Nanobody mutants against a YkgJ family cysteine cluster protein

Target, a YkgJ family cysteine cluster protein: MYTEIKFQCEIFCSSVCCGGATILTANEIGRLFKFFPITAGFRKIHPVSSSHKVYLQDFAIVYGGFYIIGDFIAGNRLKRRCRMLKESLCSIHGELKPLQCRIIPFSVTFPEDFQALVIAEKRKGAFRACKGFKEKAPLVWNGQLIEPELKENFYKLRENLIFQRNMMEKIFFSFKNTPQFKKFINAEEGLFEVPLLPEVIDEICEITGIQNRTEFLKVQKTLFINELVAGGIKNSLFIDALNAIERFKI

Starting nanobody, numbered sequentially along the chain: QVQLQESGGGLVAAGGSLRLSCAASGNIIEWMVTGWYRQAPGKERELVASITQRNKTDYADSVKGRFTISRDNAKNTVYLAMASLKPEDTAVYYCAARLLLSGDRDTRDPEYWAYWGQGTQVTVSS

Computed backbone of the complex, before any changes:
């Protein structure tokens, strides 16, 4: 197990962390909704200690004996490549970059002292090709997060998850009578992704300054269509999202 | 640091029984997926049995009905009760542990398991 973590992203990285689901929070949607089709996703986090249970209670949905994290999901998974990558460079690097992307390699759903455990697991999977763990990289963790900007972003992301929990609960329980929800609750693992609800879109518009639901949905419709066309693959979630948009007669 | 230590291996006649134990440091049996792998000479490691922190079990087809995995959180120990042993069960048996992370990975792949014991030899004579 690591006692220290040295890490720095490579300028021309292989982008394997950009090939997974990109987590957005409600507070970030104002600047990002023009770049990504957005859905809601729910996943289980299994606590690894009593203190981890306490840590999760601030932002998780506790249901069916599980700790469930609800997130807004950037829809860039059709080709396992983030749509913001241009020649292996992030085209929105800087202030537009999502908080999740700014805290790589760390995971906000685990306390600081468990980050070595999570990173060891991720280096066998999602981070297998990541070249940022080089010997000459800056020290970023030694039992706690020590790089100030990274620590600030980590806790800002956690605060955003706390803020949006009630929005995510509304979405989660609005689908409780569906077969997909029942399948999710009856499994130990898995991902449950659904379209956004109109009332949650209204809440997002209110907190982010997007003028109204219609402006949000017009942009999102174009983005969902473009992802389906670019991917060359039918995606039932994105088709469901488009059908939901059509019902709003915008 | 999390450490796993196996015990209970040995020589047993075909049809016999053994019980393997895996003692853990760091209180992980309560909080992680734990399991048993085995590796016969010249073969790859294979998952024999696993148990989640919610007591959901999974078994290799070759051992279903003969092997039982269990855990004792108070003793921080996982067990593999092996009955009706066959010569083909002869292998080094490894205790392993991993996080139950959100995702759709093939969790039977040994690369997704973070912690491993040293192994204990089980030999079944014909």
């Amino acid at each position: 197990m690591y006692t220290e973590i040295k890490f720095q992203c490579e300028i021309f990285c292989s982008s394997v962390c950009c090939g997974g689901a990109t987590i957005l929070t409600a507070n970030e949607i104002g600047r990002l909704f023009k770049f990504f089709p957005i859905t809601a996703g729910f996943r289980k986090i299994h606590p690894v200690s009593s203190s981890h249970k306490v840590y999760l209670q601030d932002f998780a949905i506790v249901y069916g004996g599980f700790y469930i994290i609800g997130d807004f999901i950037a829809g860039n998974r059709l080709k396992r490549r983030c749509r913001m990558l241009k020649e292996s460079l992030c085209s929105i690097h800087g202030e537009l970059k999502p908080l999740q992307c700014r805290i790589i390699p760390f995971s906000v759903t685990f306390p600081e002292d468990f980050q070595a455990l999570v990173i060891a697991e991720k280096r066998k999977g999602a981070f297998r090709a990541c070249k940022g763990f080089k010997e000459k990289a800056p020290l970023v963790w030694n039992g706690q997060l020590i790089e100030p900007e990274l620590k600030e972003n980590f806790y800002k992301l956690r605060e955003n998850l706390i803020f949006q929990r009630n929005m995510m609960e509304k979405i989660f329980f609005s689908f409780k009578n569906t077969p997909q929800f029942k399948k999710f609750i009856n499994a130990e693992e898995g991902l449950f992704e659904v379209p956004l609800l109109p009332e949650v879109i209204d809440e997002i518009c209110e907190i982010t300054g997007i003028q109204n639901r219609t402006e949000f949905l017009k942009v999102q419709k174009t983005l969902f269509i473009n992802e389906l066309v670019a991917g060359g693959i039918k995606n039932s979630l994105f088709i469901d999202a488009l059908n939901a948009i059509e019902r709003f007669k915008i | 640091q999390v450490q796993l230590q196996e015990s209970g291996g040995g020589l047993v006649a075909a049809g016999g029984s053994l019980r393997l134990s895996c003692a853990a440091s760091g209180n992980i049996i309560e909080w992680m997926v734990t399991g048993w792998y085995r590796q016969a000479p010249g073969k790859e490691r294979e998952l024999v049995a696993s148990i989640t922190q919610r007591n959901k079990t999974d078994y290799a087809d070759s051992v279903k009905g003969r092997f039982t995995i269990s855990r004792d959180n108070a003793k921080n120990t996982v067990y593999l009760a092996m009955a009706s042993l066959k010569p083909e069960d002869t292998a080094v048996y490894y205790c392993a542990a991993r996080l139950l992370l959100s995702g759709d990975r093939d969790t039977r792949d040994p690369e997704y398991w973070a912690y491993w014991g040293q192994g204990t030899q089980v030999t079944v004579s014909s």

All structures and binding changes were computed, and none was measured in the lab.

The first mutant was L100Y/L101N, in CDR3. L100 had rested against target H46 and E189, and L101 against target F110 and E121. The prediction was that, should these replacements be made, recognition of the target would deteriorate. No reliable pose emerged. A bulky ring at 100 or lost hydrophobic contact at 101 could have been responsible. The starting design was kept.

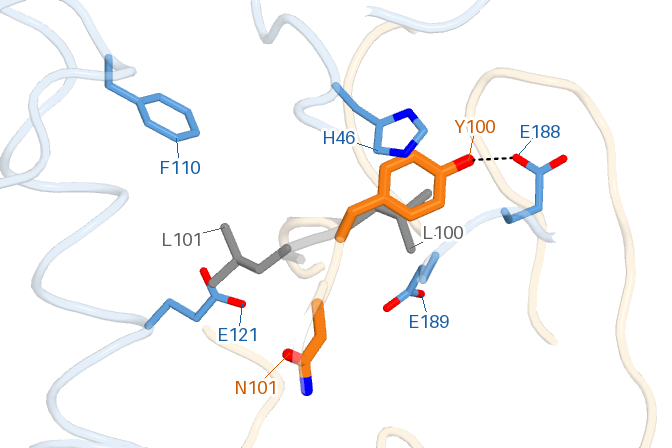
L100Y/L101N near target H46, F110, E121, E188 and E189, with old side chains gray, new ones orange and target residues blue. The close-ups each come from a single predicted structure, whose polar contacts are dashed; some don't hold up in repeat predictions, and the text doesn't count them.

R54T changed a CDR2 arginine that had hydrogen-bonded to the backbone of target G65, lain against F66 and formed a salt bridge with E188. Introducing it decreased the predicted affinity. The binder could not be placed with confidence, probably because short, neutral threonine lacked arginine's reach and charge. R54 stayed.

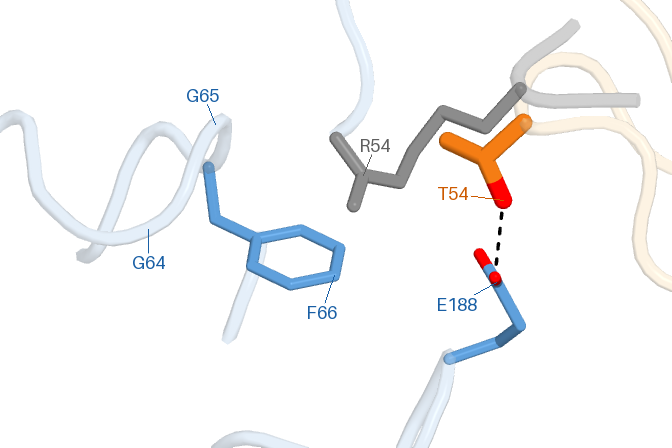
R54T with target G64, G65, F66 and E188.

Looked next at L100Q, replacing the leucine beside target H46 and E189. Predicted call: enhanced binding. Q100 still leaned on H46 and now hydrogen-bonded to it and to E188 and E189. Binder Q53 gained a hydrogen bond to the target P47 backbone, while binder Y115 left target M1. An amide, able to donate and accept hydrogen bonds, seemed to suit this polar patch. This became the best design so far.

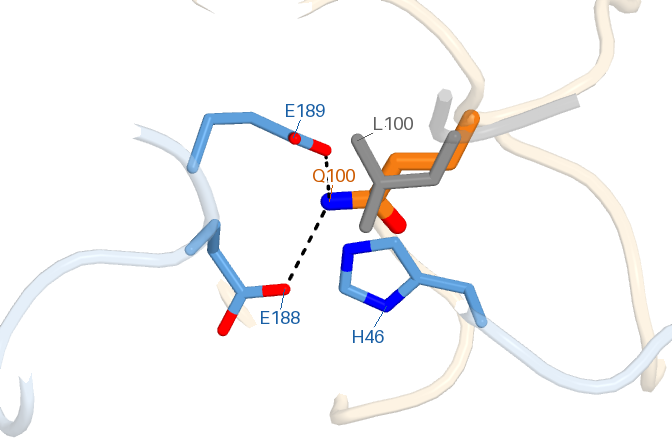
L100Q with target H46, E188 and E189.

In W31V/L99H, the CDR1 tryptophan had covered target P47, V48, S49 and K53, and the CDR3 leucine had touched target L117 and E121. If both replacements were made, the prediction ran, binding would be severely compromised. No dependable pose was found. Valine's smaller surface, histidine's polarity or both may have been to blame. Neither was kept.

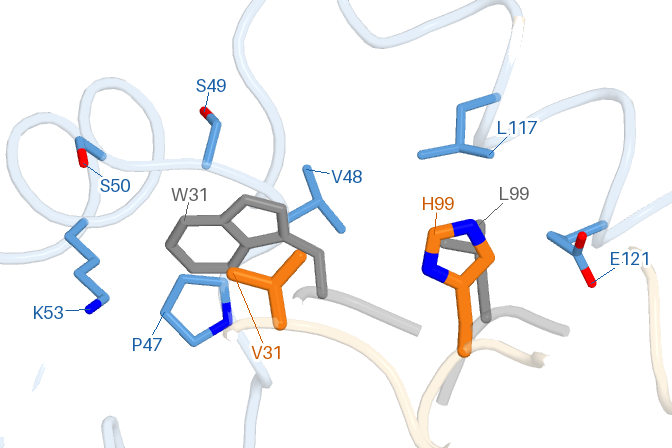
W31V/L99H with target P47, V48, S49, S50, K53, L117 and E121.

L99Y altered only the leucine lying against target L117 and E121. Should it be made, recognition was expected to improve greatly. Y99 sat against target V48 and L117, and binder L101 also reached L117. The large aromatic ring probably filled the space between these hydrophobic side chains better than leucine had. This mutant, carrying Y99 and Q100, became the best design so far.

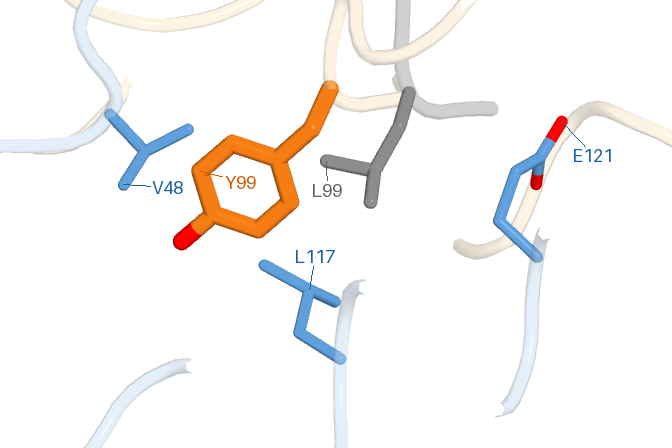
L99Y with target V48, L117 and E121.

K56R/R98K exchanged basic residues: K56 in CDR2 had touched target E188, and R98 in CDR3 had no lasting target contact. Introducing the pair left predicted affinity about unchanged. R56 formed a salt bridge with E188 and a hydrogen bond to the target N186 backbone, while K98 found no partner. Binder Q53 and Q100 lost their hydrogen bonds to target P47 and H46, respectively, perhaps cancelling the gains. The pair was dropped.

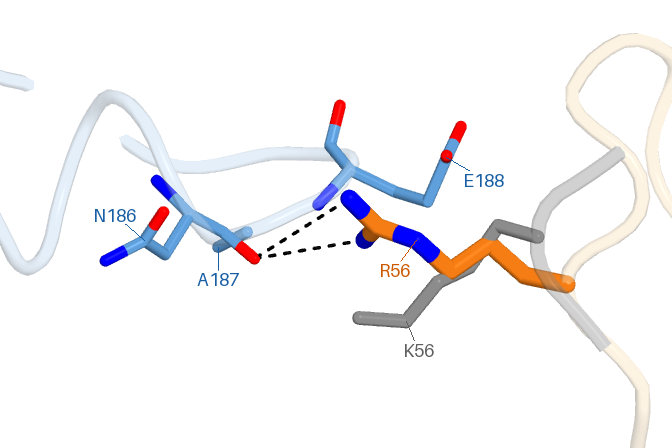
K56R with target N186, A187 and E188.

Looked at A114L, at a CDR3 alanine with no persistent target contact. Predicted call: essentially no effect on binding. L114 only grazed target M1 and L117, probably burying too little surface to matter. Alanine was retained.

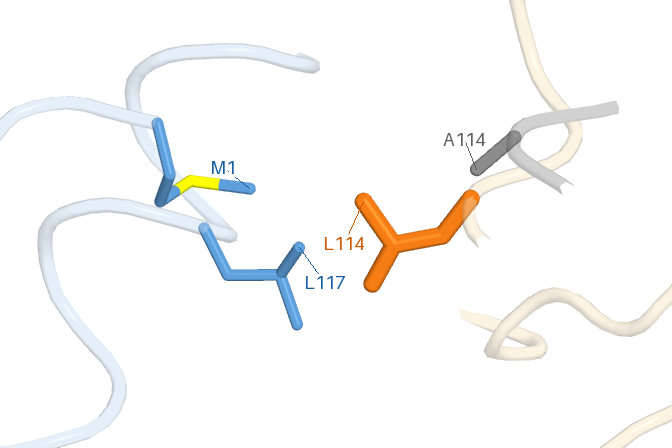
A114L with target M1 and L117.

R98K/R105Y changed the unengaged R98 along with R105, a CDR3 residue that had formed a salt bridge with target E121 and rested on K124. If these replacements were made, binding would probably be almost untouched. K98 remained unengaged, Y105 just brushed E121, and binder R54 lost contact with target G65. The R105 salt bridge thus appeared dispensable. Neither replacement was carried forward.

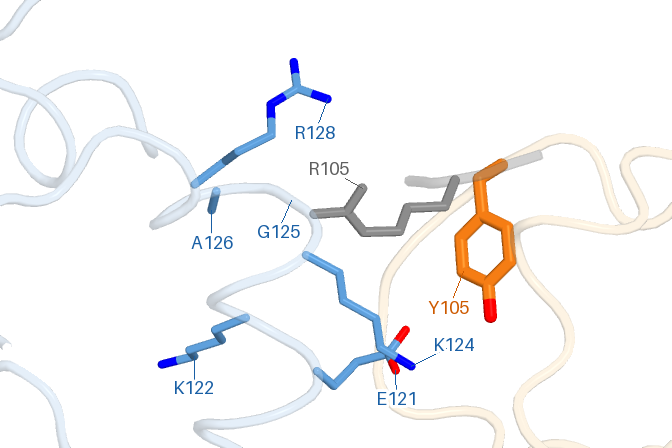
R105Y with target E121, K122, K124, G125, A126 and R128.

D104T removed a CDR3 charge that had no regular partner on the target. Should it be made, recognition was predicted to continue much as before. T104 had no regular partner either, which likely explained the indifference. The best design so far stood.

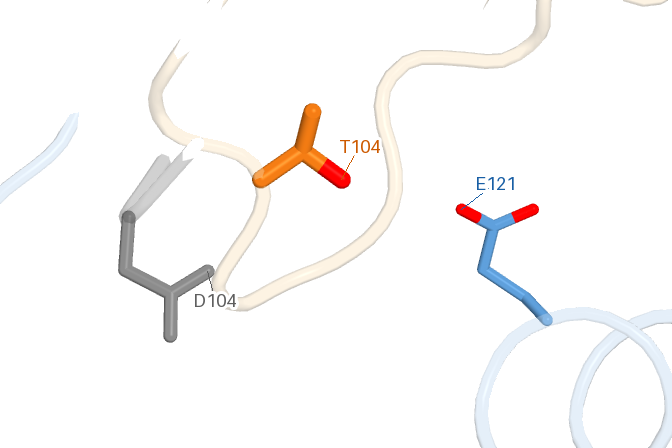
D104T with target E121, the old binder laid onto the new pose.

D104T/R105Y combined replacements at the unengaged D104 and at R105, which had contacted target E121 and K124. Introducing them together increased the predicted affinity. T104 still made no lasting contact, but Y105 settled against target E188 and binder R98 took over the salt bridge to E121. Binder R54 lost contact with target G65. The loop may have rearranged in a way that needed arginine at 98, which R98K/R105Y had lacked. R105Y was never tested alone, so the credit stayed with the pair. This became the best design so far.

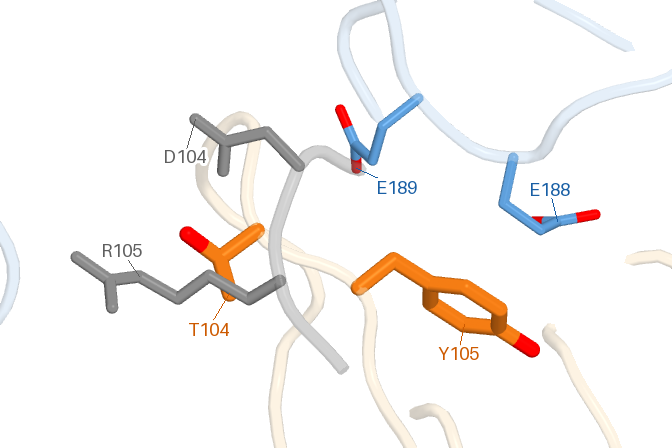
D104T/R105Y with target E188 and E189, the old binder laid onto the new pose.

Looked at Y99L, restoring leucine where tyrosine had lain against target V48 and L117. Predicted call: greatly reduced binding. The complex had no trustworthy pose, suggesting that the ring's bulk still mattered after the changes at 104 and 105. Y99 stayed.

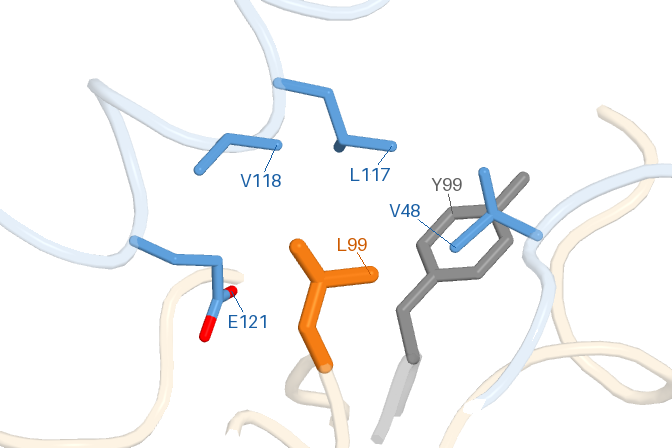
Y99L with target V48, L117, V118 and E121.

Y99L/Q100L removed both the tyrosine on target V48 and L117 and the glutamine hydrogen-bonded to target H46 and E189. If both were reverted, binding would probably be badly compromised. Again no convincing pose appeared. Y99L alone had given a similarly large drop, so the share due to Q100L could not be read. Both replacements were discarded.

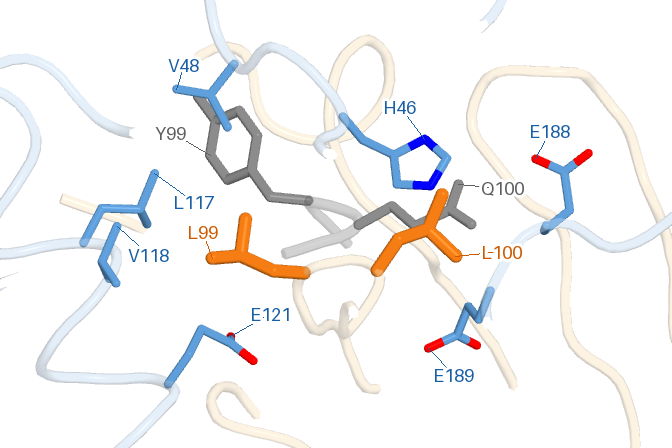
Y99L/Q100L with target H46, V48, L117, V118, E121, E188 and E189.

Y99R put a long, charged side chain in place of the ring on target V48 and L117. Should it be made, recognition was expected to deteriorate sharply. R99 touched target V48, F110, L117 and E121 and formed a salt bridge with E121, but the pose shifted. Binder E111 and Y112 picked up target K124, while CDR2 lost the contact of T52 with target E188 and the hydrogen bonds of Q53 and K56 to the target P47 and N186 backbones. The new contacts apparently could not make up for the missing ring and the displaced CDR2. Tyrosine was kept.

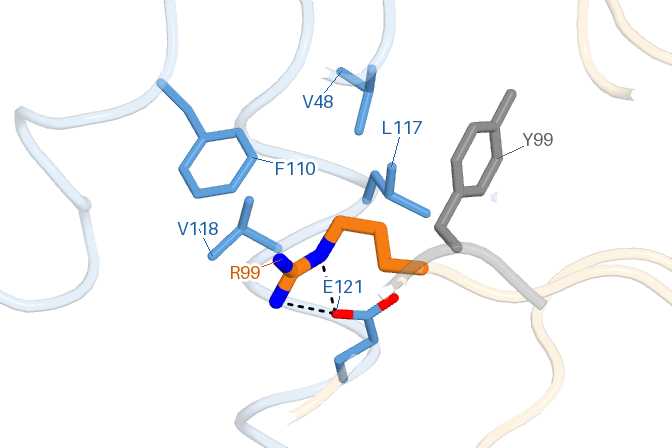
Y99R with target V48, F110, L117, V118 and E121.

Q100L on its own replaced the glutamine that had touched target H46 and hydrogen-bonded to H46 and E189. Introducing it decreased the predicted affinity. L100 still touched H46, but its side chain could form no hydrogen bonds. Binder Q53 switched its hydrogen bond from the target P47 backbone to H46, and binder Y105 left target E188. This again suggested that the patch preferred an amide to a similarly sized hydrocarbon. Q100 stayed.

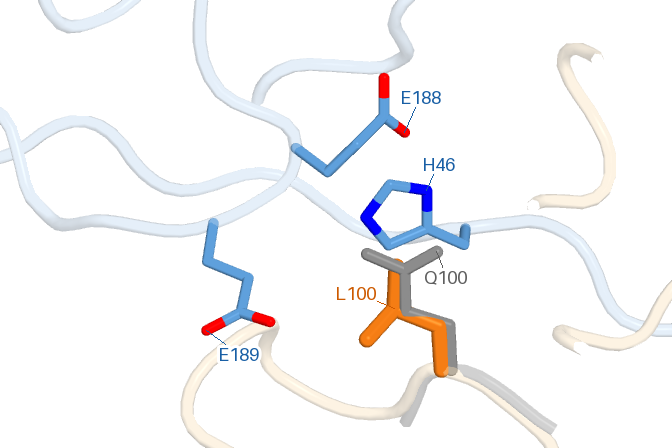
Q100L with target H46, E188 and E189.

Looked again at A114L, now alongside T104 and Y105, with the alanine still lacking a stable target contact. Predicted call: reduced binding. L114 lightly skimmed target E121 and K124. Such faint contacts did not explain why a previously neutral replacement now carried a cost. It was not kept.

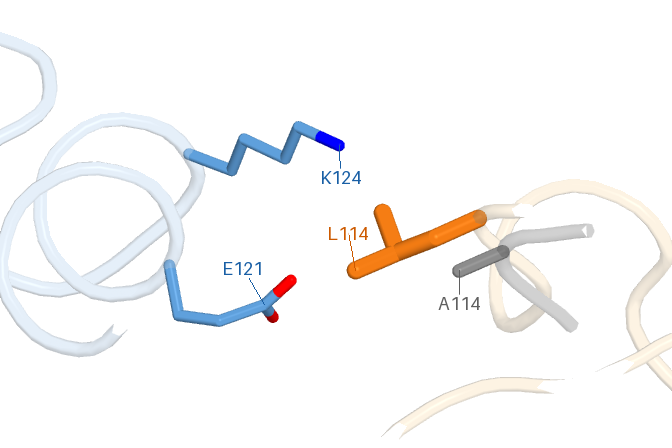
A114L with target E121 and K124.

S102N changed a CDR3 serine in marginal contact with target E189. If it were made, binding would probably be little affected. N102 came near target R43, I45, F110, V118 and K122, seemingly engaging none firmly enough to count. Serine was retained.

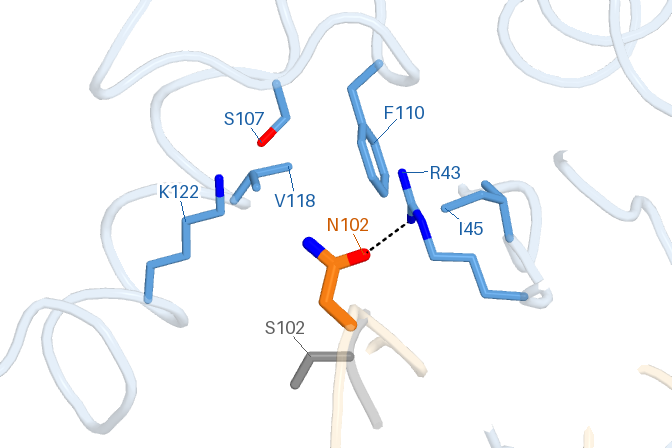
S102N with target R43, I45, S107, F110, V118 and K122.

The best design overall carried L99Y/L100Q/D104T/R105Y. It was predicted to bind far better than the start, with moderate confidence in the modelled interface.

Final sequence: QVQLQESGGGLVAAGGSLRLSCAASGNIIEWMVTGWYRQAPGKERELVASITQRNKTDYADSVKGRFTISRDNAKNTVYLAMASLKPEDTAVYYCAARYQLSGTYDTRDPEYWAYWGQGTQVTVSS

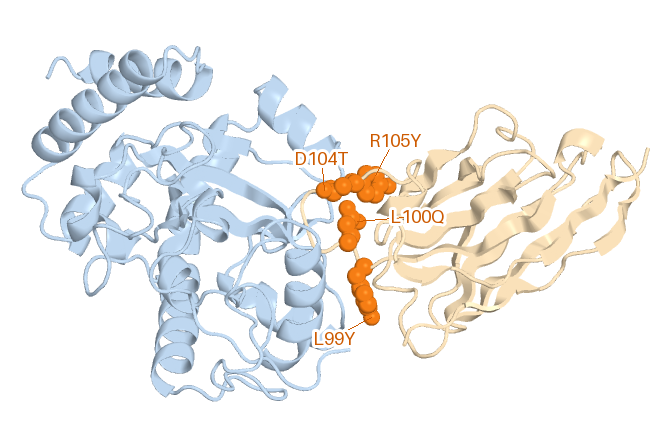
The whole final complex, with the target pale blue, the binder pale orange and side chains that differ from the start as orange spheres.

For this target, the predictions favored tyrosine at binder position 99, against target V48 and L117, and glutamine at 100, hydrogen-bonding to target H46 and E189. They also favored a long, positive arginine at 54, reaching target F66, E188 and the backbone around G64 and G65. Binder T104 and Y105 were favored as a pair, with Y105 on target E188 and R98 bridging to target E121.

Binder W31 covered the target's P47 to S50 stretch and K53, and binder L101 lay against target F110, L117 and E121. Large hydrophobic side chains looked the safer choice at both, although neither was changed alone. Binder T52, Q53 and K56 added contacts with target E188 and the P47 and N186 backbones, respectively.

The predictions argued against leucine or arginine at binder position 99, leucine at 100, threonine at 54, leucine at 114 in the final loop, and the pairs W31V/L99H and L100Y/L101N. Glancing contacts brought no predicted gain, and a new salt bridge did not compensate for losing the aromatic ring at 99.